User: What surface does this nanobody cover on its target, a bacterial Archease domain-containing protein?

Target sequence: MKRYTEFEHTADIGVDIYGRTRAELFQNAGYALFNSMINVVAITPIVVRTVKINSEDSELLLMNWLRELLYLFSIHQEVYAEFTIDTLRADALEATIKGEPLDLEKHQFHTEIKAITYHQFSVTHKHGRWKARVIFDV

Starting nanobody: QVQLQESGGGLVQPGGSLRLSCAASGSTFSRLIMGWYRQAPGKQRELVAAIFPRGRTGYADSVKGRFTISRDNAKNTVYLQMNSLKPEDTAVYYCTAKYFGSLGLYWGQGTQVTVSS

Advisor: It covers a long target loop, Leu102 to Glu112, and a helical patch around Phe73, mixing hydrophobic and charged side chains. Structures and outcomes here are all computed, with nothing measured in a lab. Numbering is sequential along each chain, rather than by an antibody scheme.

User: Call the running best the template. What does S102T do to it?

Advisor: Binder Ser102 in CDR3 only grazes target Gln108. The variant performs about the same in silico, so the template stays. Threonine makes equally little contact, probably leaving its extra methyl nothing to bury against.

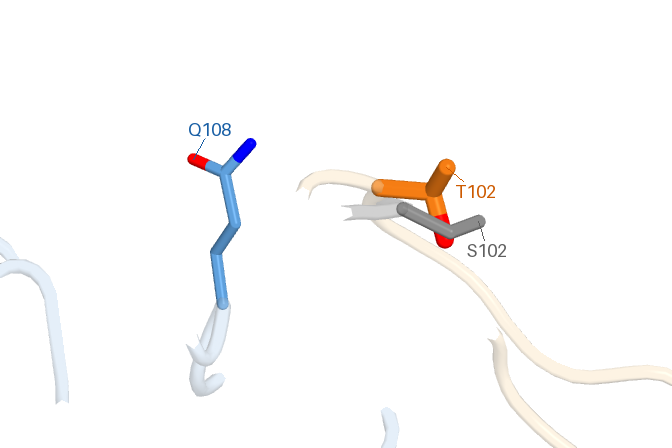
S102T beside target Gln108, with the old side chain gray, the new one orange and the target blue. Only one of the repeated predictions is pictured each time, with dashes for its possible hydrogen bonds; the text counts only contacts that most of the models share.

User: What about F52V?

Advisor: Binder Phe52 in CDR2 rests against target Phe73, Leu102, Phe109 and Glu112. The variant is expected to be a far weaker binder and is dropped. No reliable bound arrangement emerges; valine is probably too short to span this largely hydrophobic patch.

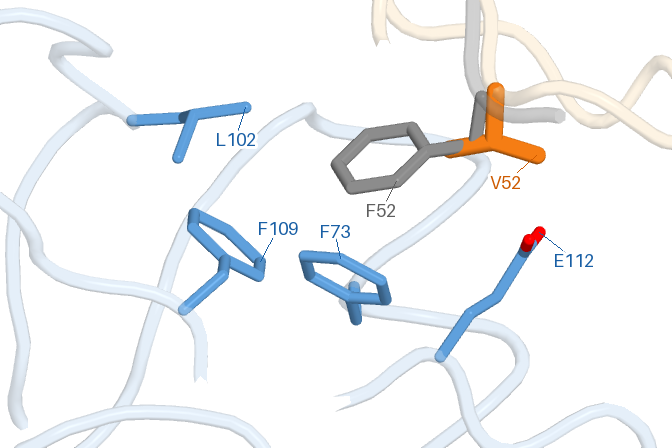
F52V overlaid on the earlier pose, with target Phe73, Leu102, Phe109 and Glu112.

User: And S102Y?

Advisor: This again replaces the serine skimming target Gln108. Predicted binding is essentially unchanged, and serine stays. Even tyrosine hardly reaches Gln108, suggesting that this side chain points mostly into solvent.

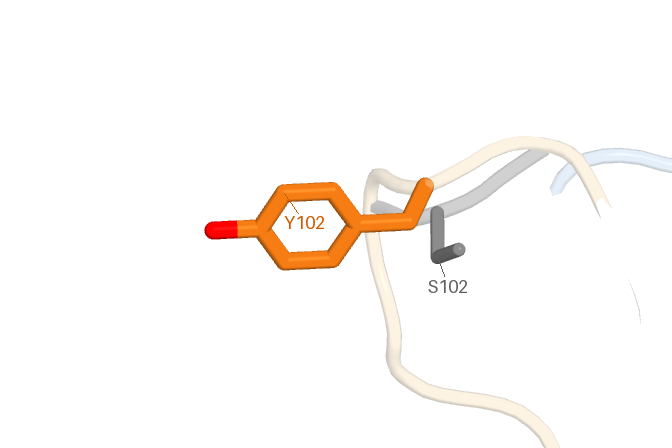
S102Y, with no target residue close enough to be drawn.

User: How does L103Y fare?

Advisor: Binder Leu103 in CDR3 lies against target Gln108. The variant roughly ties in silico and is not kept. Tyrosine holds the same contact, so this spot seems to accept either bulky side chain.

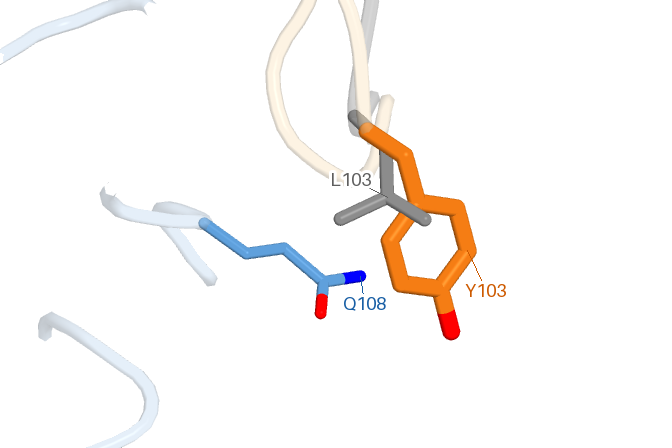
L103Y beside target Gln108.

User: What happens with P53K?

Advisor: Binder Pro53 in CDR2 just brushes target Glu112. The variant underperforms in silico, so proline remains. Lysine adds a backbone hydrogen bond to Glu112, which does not explain the decline; perhaps proline's rigidity helps shape the loop.

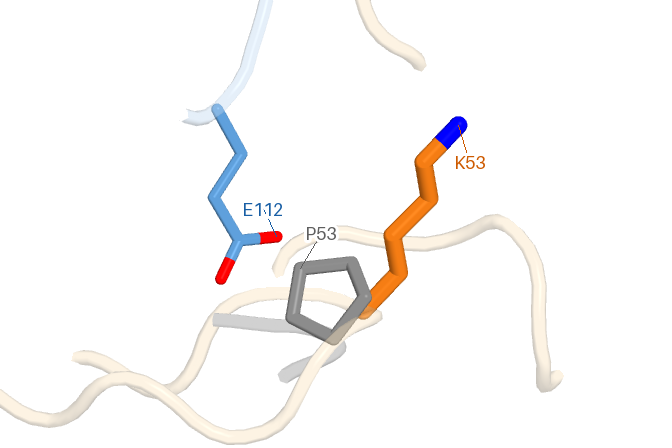
P53K beside target Glu112.

User: And R54P?

Advisor: Binder Arg54 in CDR2 contacts target Glu112 and the like-charged Lys114, hydrogen-bonding to Glu112 through its own backbone and also to target Val138's backbone. A weaker binder is expected, so arginine stays. Proline retains only the Lys114 contact. Binder Arg56 also leaves target Leu70, Phe73 and Ser74 for a salt bridge with Glu112. Proline has no backbone NH to donate, which may unsettle the loop.

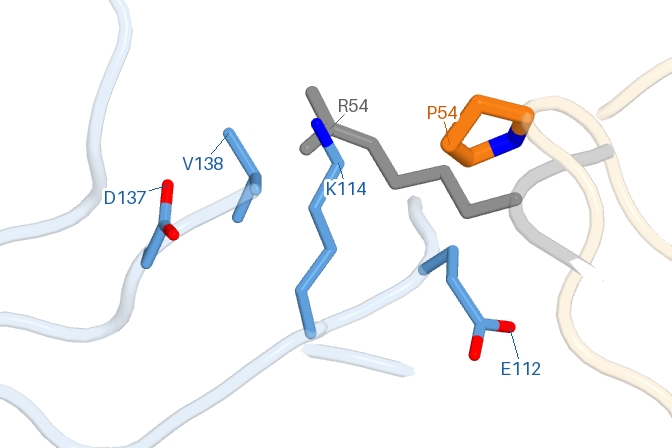
R54P with target Glu112, Lys114, Asp137 and Val138.

User: What does F52Y do?

Advisor: It adds a hydroxyl to the ring nestled among target Phe73, Leu102, Phe109 and Glu112. This variant underperforms severely in silico and is discarded. Its placement on the target is uncertain; the site may lack room or a partner for a buried hydroxyl.

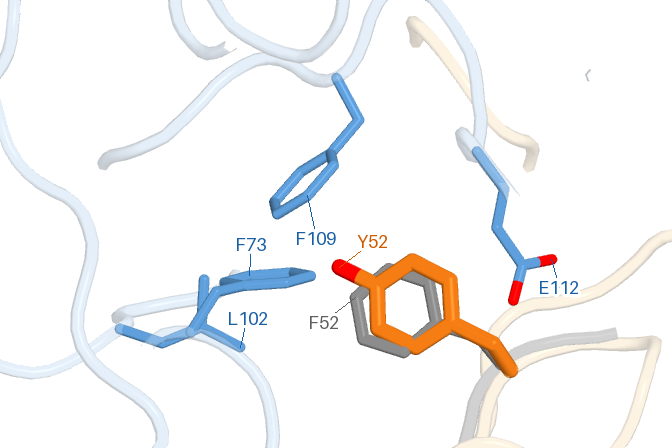
F52Y overlaid on the earlier pose, with target Phe73, Leu102, Phe109 and Glu112.

User: How about G58P?

Advisor: Binder Gly58 in CDR2 scarcely meets target Ser74 and Gln77. The variant is expected to be a stronger binder and becomes the template. Proline presses against both and makes a backbone hydrogen bond to Gln77, while binder Tyr59 loses its own. Binder Arg54 gains a salt bridge with target Asp137. The ring plausibly fills a gap and stiffens the backbone.

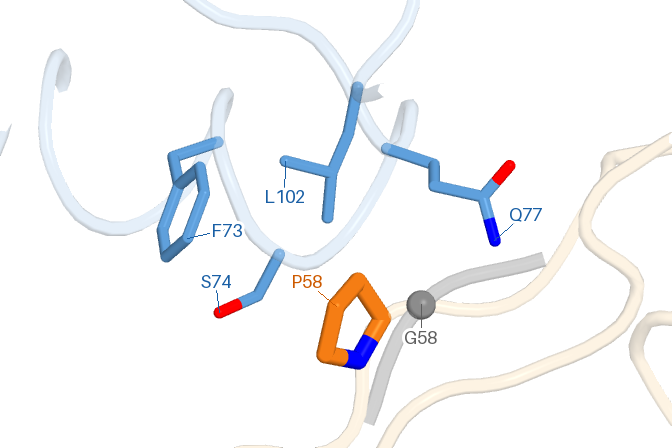
G58P with target Phe73, Ser74, Gln77 and Leu102.

User: And P58D?

Advisor: This replaces the proline now resting on target Ser74 and Gln77. A much weaker binder is expected, so proline is retained. No dependable complex is predicted. Aspartate probably sacrifices the ring's fit while bringing a charge that is costly to bury.

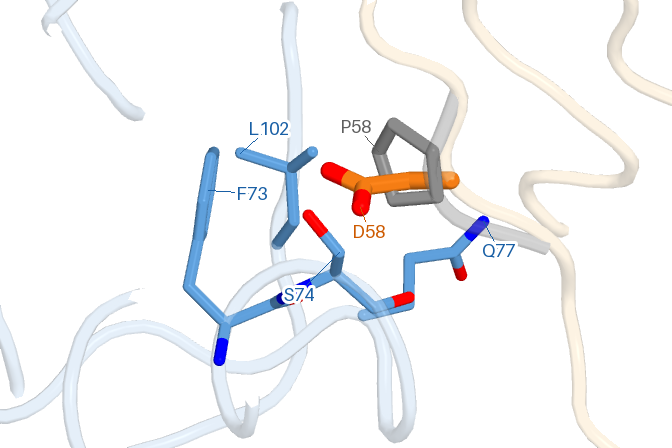
P58D overlaid on the earlier pose, with target Phe73, Ser74, Gln77 and Leu102.

User: What about G101Y?

Advisor: The backbone of binder Gly101 in CDR3 hydrogen-bonds to target Gln108 and the backbone of target Phe109. The variant underperforms in silico and is set aside. Tyrosine keeps both bonds, contacts target His110 and bonds to its backbone, so contacts do not explain the result. The loop may need a conformation that favors glycine.

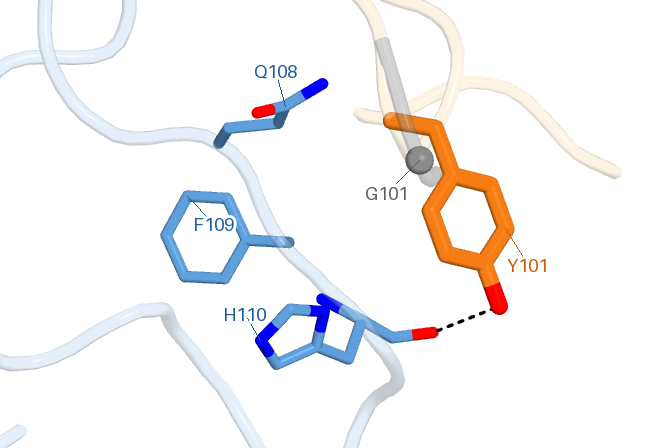
G101Y with target Gln108, Phe109 and His110.

User: How does F100S fare?

Advisor: Binder Phe100 in CDR3 lies along target Phe109, His110, Thr111 and Glu112. In silico, the variant underperforms by a wide margin, so phenylalanine stays. Serine only skims Phe109, and binder Arg54 loses its salt bridge. Losing the ring's broad cover of the target loop is the likely cause.

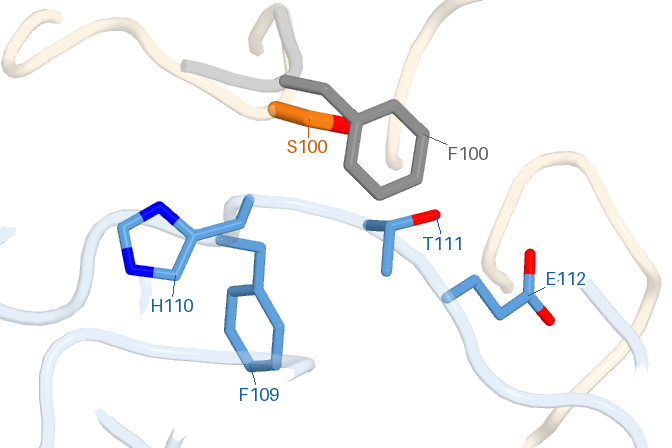
F100S with target Phe109, His110, Thr111 and Glu112.

User: What happens with R56Y?

Advisor: Binder Arg56 in CDR2 touches target Leu70, Phe73 and Ser74, with hydrogen bonds to Ser74, Glu112 and the backbones of Ile113 and Lys114. The variant outperforms the template in silico and takes its place. Tyrosine lies against Phe73 and Ser74, bonds to Phe73's backbone and keeps the backbone bond to Glu112. Binder Phe52 and Pro58 gain contacts with target Leu104 and Leu102, respectively. An aromatic ring may suit this helical patch better than a flexible, charged chain.

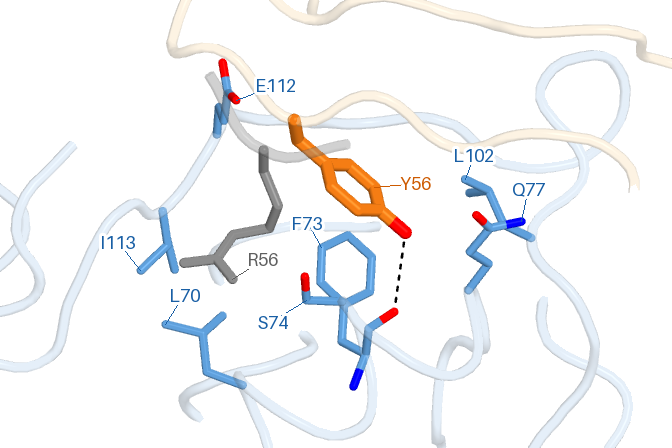
R56Y with target Leu70, Phe73, Ser74, Gln77, Leu102, Glu112 and Ile113.

User: And I33F?

Advisor: In this template, binder Ile33 in CDR1 lightly brushes target Leu104 and Phe109. The variant is expected to be a far weaker binder and is dropped. Phenylalanine contacts both more fully, but binder Tyr56 loses its bond to target Glu112. The extra bulk may push neighboring contacts out of place.

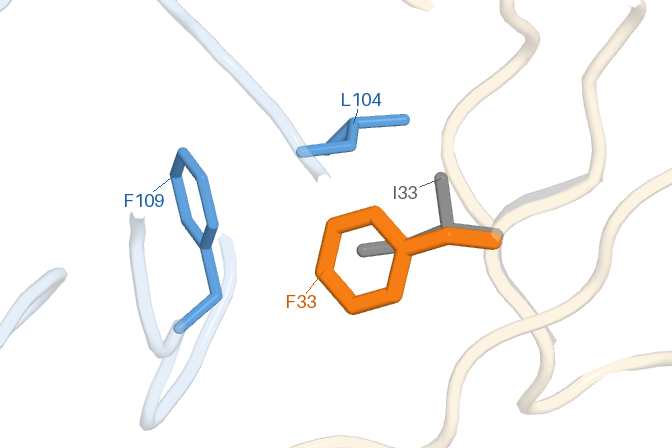
I33F with target Leu104 and Phe109.

User: What does F52L do?

Advisor: Binder Phe52 now sits against target Leu104, Phe109 and Glu112. The replacement underperforms heavily in silico and is not kept. Leucine retains the latter two contacts but loses Leu104, as do binder Lys98 and Leu105. Taken with valine and tyrosine, this suggests that the site needs a flat, wholly nonpolar ring.

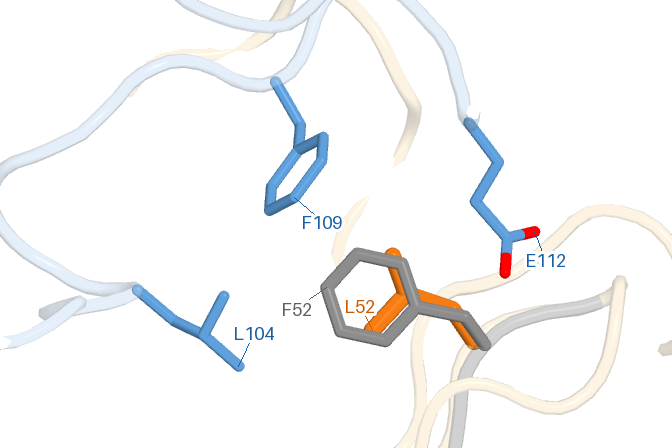
F52L with target Leu104, Phe109 and Glu112.

User: How about L105F?

Advisor: Binder Leu105 in CDR3 leans on target Leu104 and Glu105. Predicted binding is about level, so the template stands. Phenylalanine keeps both contacts while others shift nearby, suggesting that either hydrophobic side chain serves.

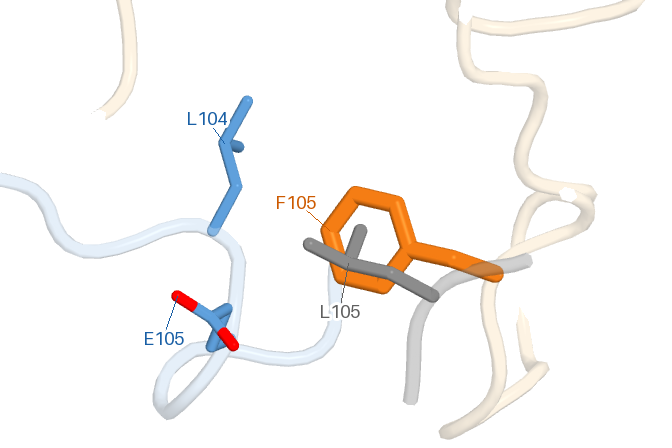
L105F with target Leu104 and Glu105.

User: And A50L?

Advisor: Binder Ala50 in CDR2 hardly reaches target Leu104. The variant is expected to be a weaker binder, so alanine stays. The new leucine and binder Ile33 both settle against Leu104, while binder Phe52 loses that contact. The larger side chain may crowd out a more useful neighbor.

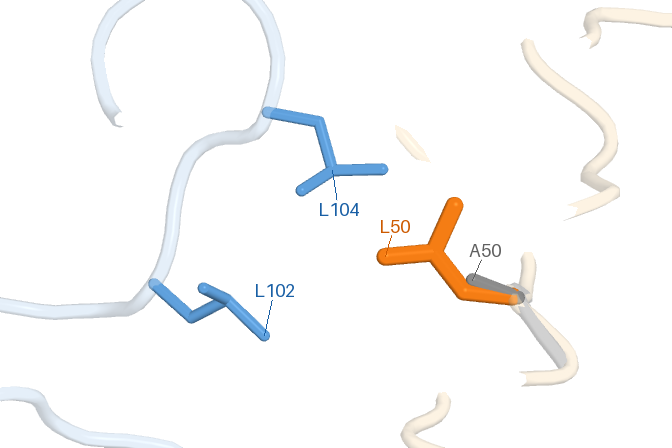
A50L with target Leu102 and Leu104.

User: Which design is best overall?

Advisor: G58P+R56Y, which is expected to be a far stronger binder than the start and has a confidently modelled interface.

Final sequence: QVQLQESGGGLVQPGGSLRLSCAASGSTFSRLIMGWYRQAPGKQRELVAAIFPRGYTPYADSVKGRFTISRDNAKNTVYLQMNSLKPEDTAVYYCTAKYFGSLGLYWGQGTQVTVSS

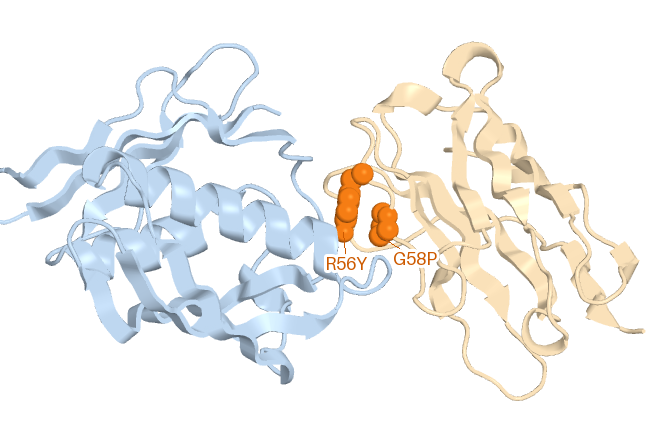
The whole final complex, with the target pale blue, the binder pale orange and the G58P+R56Y side chains as orange spheres.

User: What does this target want from a binder?

Advisor: The predictions favor phenylalanines at binder positions 52 and 100, covering the target loop around Phe109 and Glu112. They also favor binder Tyr56 against target Phe73 and Ser74, and compact, rigid Pro58 against target Gln77 and Leu102. Binder Pro53, Arg54 and Gly101 are worth keeping, probably for loop shape and backbone hydrogen bonds, while positions 102, 103 and 105 tolerate the replacements tried without gain.

The predictions disfavor shrinking either phenylalanine, adding a hydroxyl at binder position 52, or placing aspartate at 58. They also disfavor extra bulk at 33, 50 and 101, even where it adds contacts.